Student: The binder covers a surface made mostly of loops on a peptidase from Phnomibacter. It is a minibinder of 77 residues.

The target sequence, possibly one domain of the protein: MDSANTNTSLSAKRDSLRAILPQWLRSKNFNTTEVIIADLSMHSGLPRMVLMDVLTGKVLDSGMVAHGAGGDAFAATARFSNVPNSYCSSLGRYRIGGSYKGNFGKAYKLHGLDASNSNAFERLVVLHAYDCVPDTIPYPDMICNSLGCPMISYAFLNRLSKKIAASDKPMLLWIIN

The starting binder: MSREARRAHRIYLILLSWLQFQLDMAYYLYRIALAVARAGGSGAAVREARRKVREIRRKVAKKRREVIRDIRRILRE

Structure prediction before any mutation:
Amino acid sequence: MDSANTNTSLSAKRDSLRAILPQWLRSKNFNTTEVIIADLSMHSGLPRMVLMDVLTGKVLDSGMVAHGAGGDAFAATARFSNVPNSYCSSLGRYRIGGSYKGNFGKAYKLHGLDASNSNAFERLVVLHAYDCVPDTIPYPDMICNSLGCPMISYAFLNRLSKKIAASDKPMLLWIIN
Amino acid sequence: MSREARRAHRIYLILLSWLQFQLDMAYYLYRIALAVARAGGSGAAVREARRKVREIRRKVAKKRREVIRDIRRILRE
């Protein structure tokens, strides 16, 4: 496909996901009202992780997210792998599991639900924060990288934690490109 | 899982944290180099870069000591 004519916005990608999300979320006994989507095809200096209302498609909150350093360290967009020790991000759906106190404070275990991220537990892929992720948009500058985890600011994790804690059912994190 | 395996896992997690820290410090060094280049190597930009590099060195030394201390503690348990 000629990239000059496929100006697929993050909004258009989210609309496509919304077509399948309600049935999938119900069938898996997930939170059906809100999901977290990270579009790692976007430049890392943009707020490419969003909390989205499933029914309306509205972005309720957003922030930057660091991707894994595997492949091209200091690259603005991700390379993907499920291979242990690749330090790449992994595409696919994740169930956000229990919180715990990790080396960088509160973190959430992530359970891979697709073949592309089936090794998430072995790889210790978690949702966590780190000081290098800014709260203000640095675009056109990229941000830091992780070792494969979706890594966000402390302020953004605090806001997402309130949503996760308030949810009676598991919340979905969907890493797309 | 044996006691040795549990101990090795804990040390592995500390080493992953150390690796993440080093990756972050490398990122800041890259950002410092960009700032100097964008300023055309001005004397003010170089002086600020030297200050920031010295701060990074202090952070690395501190973190290294913490990592070594934490590993030693686990090995003595």

How do they meet?

Tutor: The binder's first helix runs from target L124 and N103, past Y130 and L147, to M142 and D141. All the structures and outcomes here are computed predictions, with no experimental check.

Student: Taking the start as our working design, how is binding affected by S17R/M25Q/Y30A?

Tutor: Negatively, and by a lot, in the prediction. Binder S17 rests against target N103 and Y30 against target M142, while M25 has no lasting contact. After the swaps, the binder cannot be placed reliably. Arginine may crowd the loop, and alanine gives up an aromatic ring, but their effects cannot be separated.

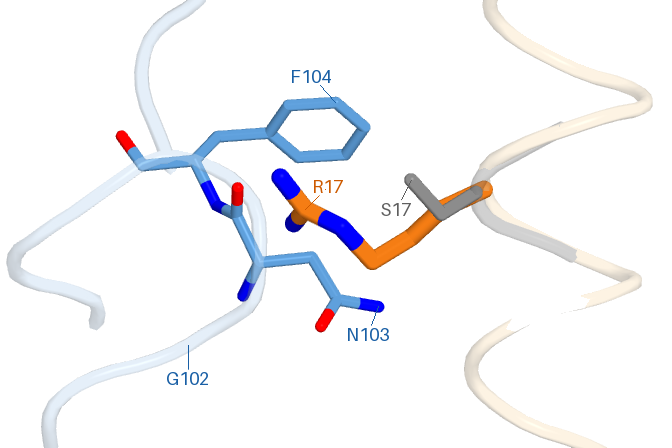
S17R laid onto the earlier design's pose near target G102, N103 and F104, with the old side chain gray, the new one orange and target residues blue. In every panel, a dashed line is a polar contact in that particular model; a bond that most other predictions lack is treated as absent in the text.

Student: So if I introduce H9L/S17G/L19R, does binding go down?

Tutor: No, it is predicted to hold steady, and we keep the start. Contacts fade to light touches: position 9 with target L124, 17 with N103, and 19 with Y87 and L147. Meanwhile binder Y30 gains packing against target F74, which may compensate.

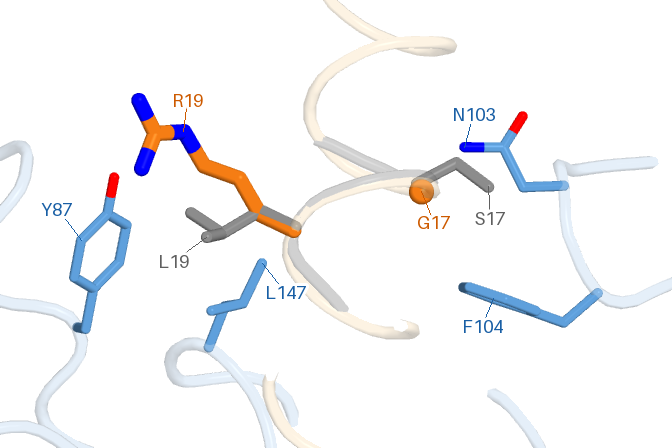
L19R and S17G beside target Y87, N103, F104 and L147.

Student: Is L23W/Y30F/R31P an improvement or a regression over the working design?

Tutor: A large predicted regression. Originally, binder L23 nestles against target A69, N145 and S146, Y30 meets M142, and R31 forms a salt bridge with D141. No dependable bound arrangement remains. Tryptophan may be too bulky, and proline both removes the charge and tends to break helices.

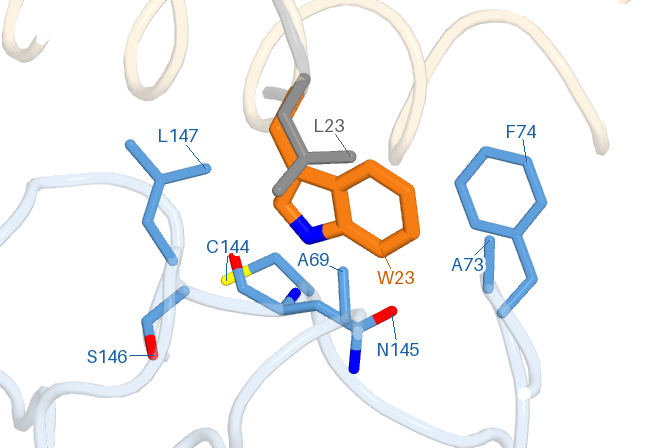
L23W laid onto the earlier design's pose near target A69, F74, N145 and S146.

Student: Is L19K expected to increase affinity?

Tutor: Yes, an increase is expected, and this becomes the working design. Like leucine, lysine lies against target Y87 and L147. Its carbon chain can preserve greasy contact while its charged tip may suit a partly exposed spot. Elsewhere, binder S17 gains contact with target F104, and Y30 with target F74.

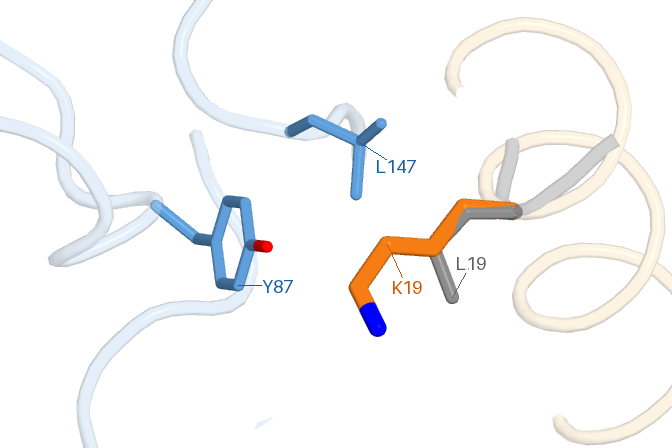
L19K beside target Y87 and L147.

Student: Does S17W/Q20Y/L23N compromise recognition of the target?

Tutor: Yes, predicted recognition suffers badly. Binder Q20 sits among target F104, Y130 and M151 and hydrogen bonds to the backbone of N145, flanked by binder S17 and L23. The variant has no trustworthy placement. Two large rings may overfill this stretch, while asparagine removes leucine's hydrophobic surface.

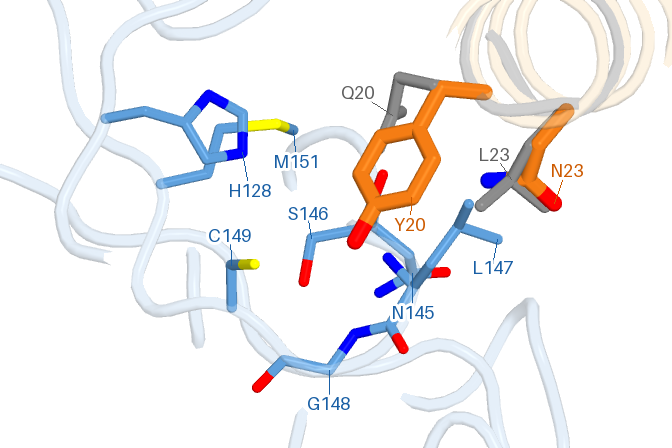
Q20Y and L23N laid onto the earlier design's pose near target H128, N145, S146 and M151.

Student: Relative to the working design, would S17F/K19I/L23I be expected to raise or lower binding?

Tutor: Lower it, most likely. Binder F17 still meets target N103 and F104, but I19 loses Y87, and I23 leaves A69, N145 and S146 for L147. Binder L16 also reaches L147. Gathering hydrophobic side chains around that one target residue apparently fails to replace the wider contacts.

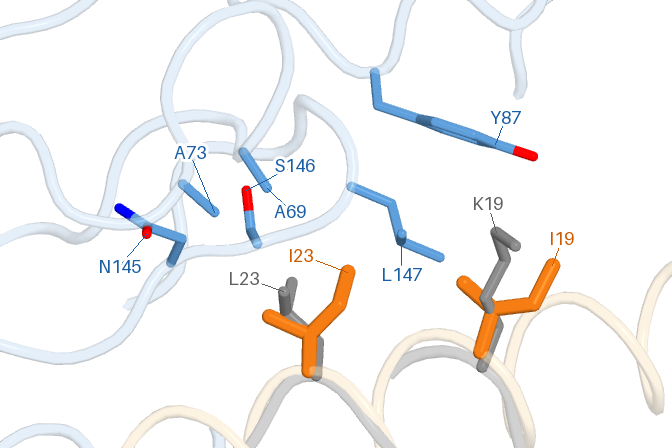
L23I and K19I beside target A69, Y87, N145, S146 and L147.

Student: How is binding affected by K19M?

Tutor: It isn't, really, in the prediction, so lysine stays. Methionine lies against the same target residues, Y87 and L147. That suggests a long, unbranched side chain matters more here than positive charge.

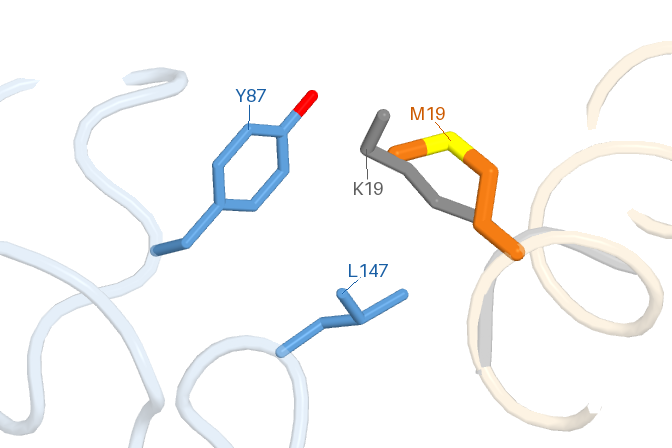
K19M beside target Y87 and L147.

Student: If I introduce L23Y/Y28M/R38K, does binding go down?

Tutor: Yes, it is predicted to drop. Binder Y23 keeps target A69 but trades N145 and S146 for A73 and L147. Position 28 stops grazing target C132, and binder S17 loses F104. Although still positive, K38 loses the salt bridge to target D141, perhaps because lysine reaches less far than arginine.

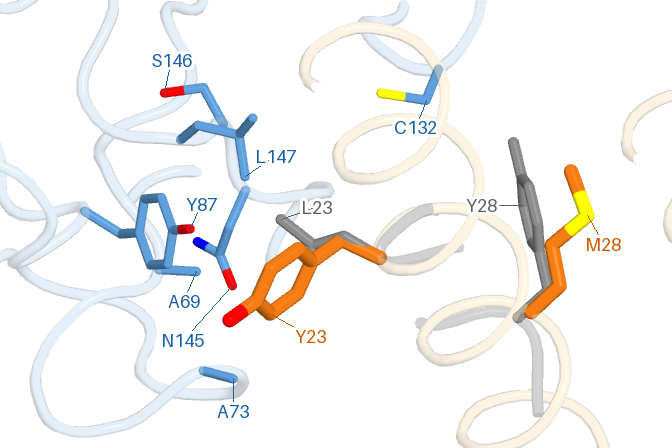
L23Y and Y28M beside target A69, A73, C132 and L147.

Student: Is L23I/Y27H an improvement or a regression?

Tutor: A predicted regression. Binder I23 exchanges target S146 for L147. At 27, histidine shifts the backbone hydrogen bond from target M142 to I143 and picks up F74, while binder R31 loses its packing against D141. The shorter ring or isoleucine's different branching could be seating the helix less well.

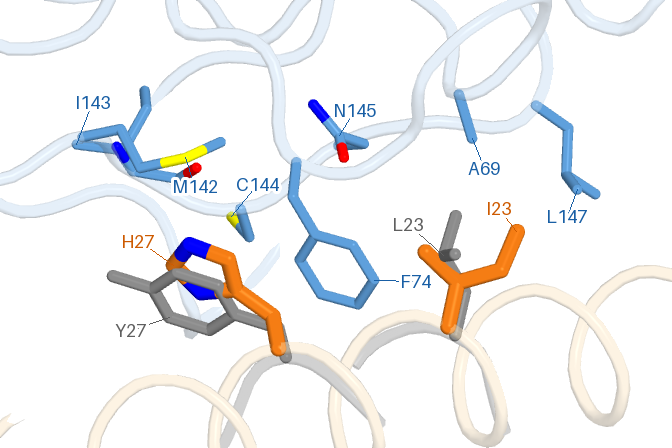
Y27H and L23I beside target A69, F74, M142, I143 and L147.

Student: Is Q20Y/D24S/Y28F expected to increase affinity?

Tutor: No, a large decrease is expected. In the working design, Q20 bonds to the target's N145 backbone, D24 lies against target Y130 and C132, and Y28 brushes C132. The new contacts are too uncertain to describe. Both designs with Q20Y have fared very poorly, which casts suspicion on that ring without isolating it.

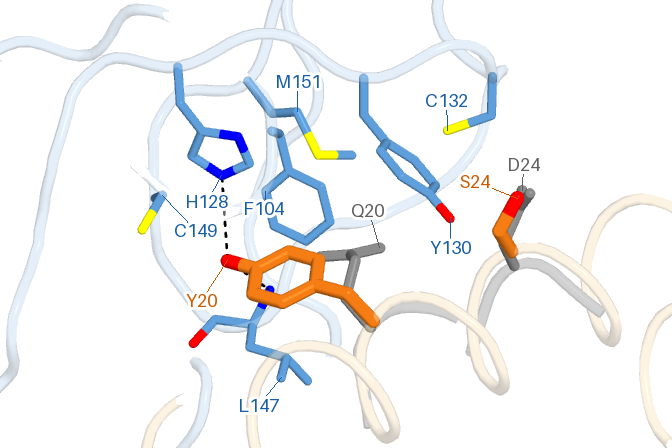
Q20Y and D24S beside target F104, Y130, C132 and M151.

Student: Does Y12I/A26L/Y30N compromise recognition?

Tutor: No, predicted recognition is about the same, and the working design stands. Binder I12 only grazes target L124, and N30 keeps F74 but loses M142. Leucine at 26 presses against target F74, which alanine hardly reaches, so gains and losses may cancel.

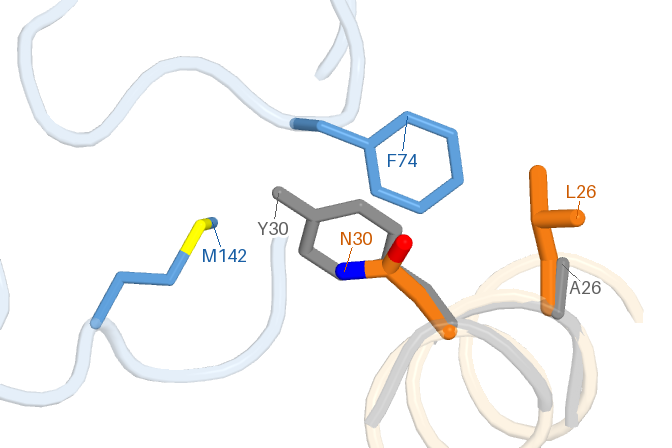
Y30N and A26L beside target F74 and M142.

Student: Would L13I/S17V/A35S be expected to raise or lower binding?

Tutor: Raise it, most likely, and all three swaps join L19K in the working design. Binder V17 meets target N103 and F104 as serine does, perhaps offering the phenyl ring a better hydrophobic partner. Position 13 loses a backbone hydrogen bond to N103, leaving light touches there and at L124. Position 35 has no regular contact either way. No single swap can take the credit.

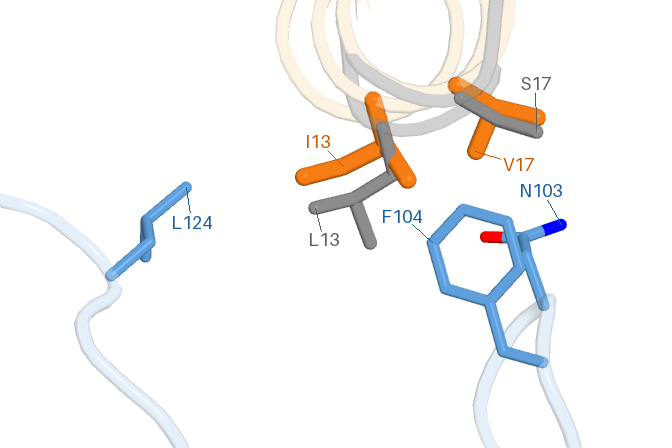
S17V and L13I beside target N103, F104 and L124.

Student: How is binding affected by D24T/K63R?

Tutor: Very negatively, according to the prediction. Binder D24 lies against target Y130 and C132, whereas K63, on the second helix, makes no lasting target contact. The variant cannot be positioned with confidence, and the contacts don't explain why.

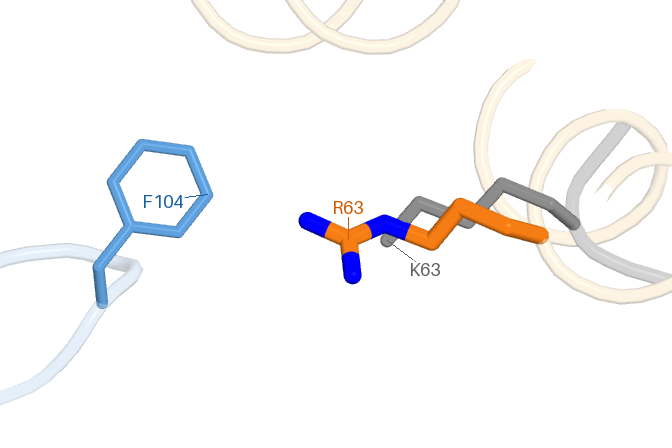
K63R laid onto the earlier design's pose, with target F104 drawn.

Student: So if I introduce D24T/A37E, does binding go down?

Tutor: No, predicted binding goes up greatly, and both swaps enter the working design. Binder T24 keeps target Y130 and C132, while position 37 makes no consistent contact before or after. Binder Y12 gains a hydrogen bond to target N85, and Y28 settles against C132. Neutral threonine may suit that aromatic and sulfur-containing patch, but D24T also appears in the previous, much poorer design. The accompanying swap seems to matter, in a way the contacts don't reveal.

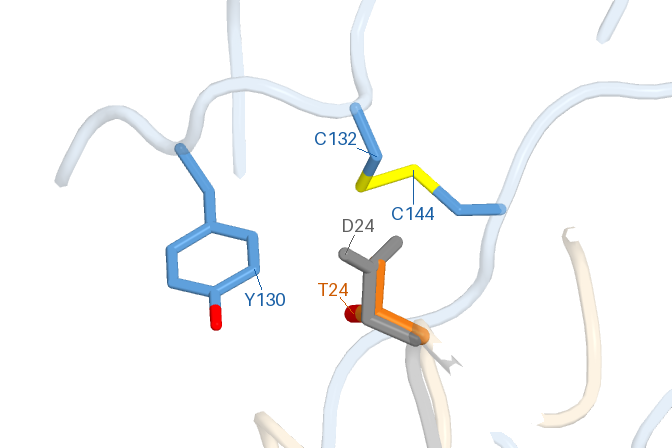
D24T beside target Y130, C132 and C144.

Student: Is R31N an improvement or a regression over this working design?

Tutor: A regression in modelled binding. Arginine lies against target D141 and pairs with its negative charge. Short, neutral asparagine does neither, and binder H9 also loses target L124. This lone swap suggests that reach and charge are useful at 31.

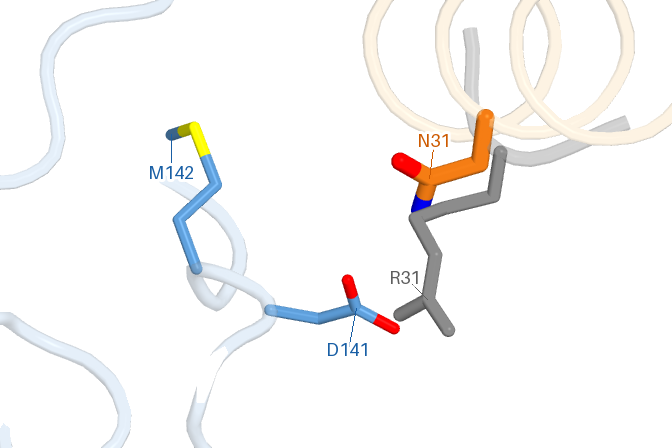
R31N beside target D141 and M142.

Student: Is Q20L expected to increase affinity?

Tutor: No, a large decrease is expected. Leucine retains target F104, Y130 and M151 and even adds S146 and L147, but its side chain cannot hydrogen bond to the N145 backbone. Binder Y27 also loses packing against M142. Extra hydrophobic contact appears to be a poor substitute for glutamine's amide.

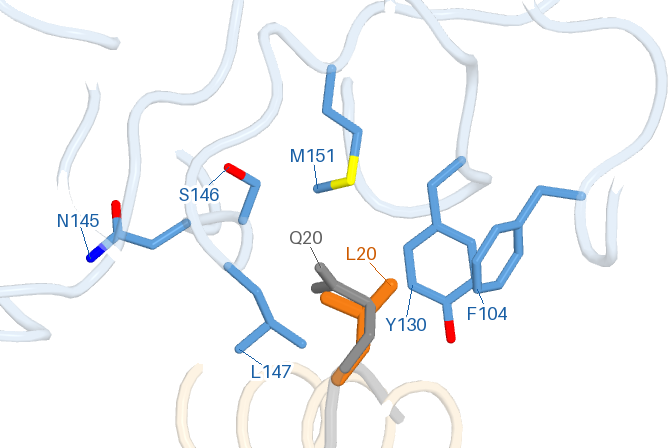
Q20L beside target F104, Y130, N145 and M151.

Student: Which design is best overall?

Tutor: The one carrying L13I/S17V/L19K/D24T/A35S/A37E. It is predicted to bind far better than the start, and its interface is modelled with confidence.

Its sequence: MSREARRAHRIYIILLVWKQFQLTMAYYLYRIALSVERAGGSGAAVREARRKVREIRRKVAKKRREVIRDIRRILRE

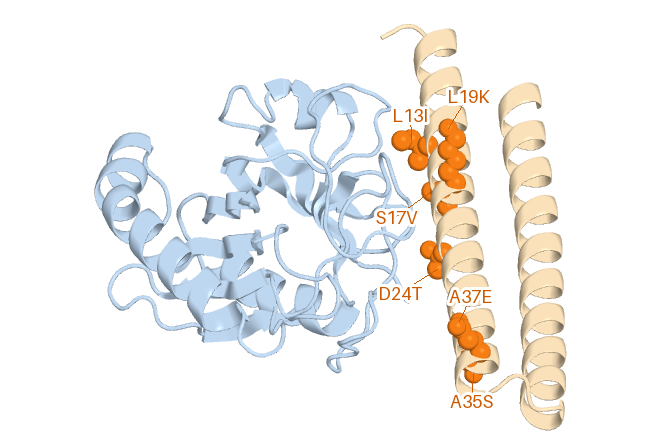
The whole final complex, with the target pale blue, the binder pale orange and side chains that differ from the start as orange spheres.

Student: What does this target want from a binder?

Tutor: The predictions favor a helix that combines close packing with hydrogen bonds to the target's loop backbone. The clearest case is glutamine at 20, bonding to target N145. They also favor arginine at 31 for target D141, and a long, flexible side chain at 19. Lysine and methionine perform alike there, and in the best design lysine hydrogen bonds to target Y87.

Evidence from combined swaps is less direct. It supports compact valine at 17 against target N103 and F104, leucine at 23 against A69, N145 and S146, tyrosine at 27 bonding to the M142 backbone, and arginine at 38 for D141. Threonine at 24, against Y130 and C132, is favored alongside A37E but not K63R. Binder H9, Y12, Y28 and Y30 round out the interface, with 12 and 30 showing some tolerance for change.

The predictions argue against trading away the amide at 20 or the salt bridge at 31. More tentatively, they discourage large rings at 17, 20 and 23, isoleucine at 23, and proline within the binding helix.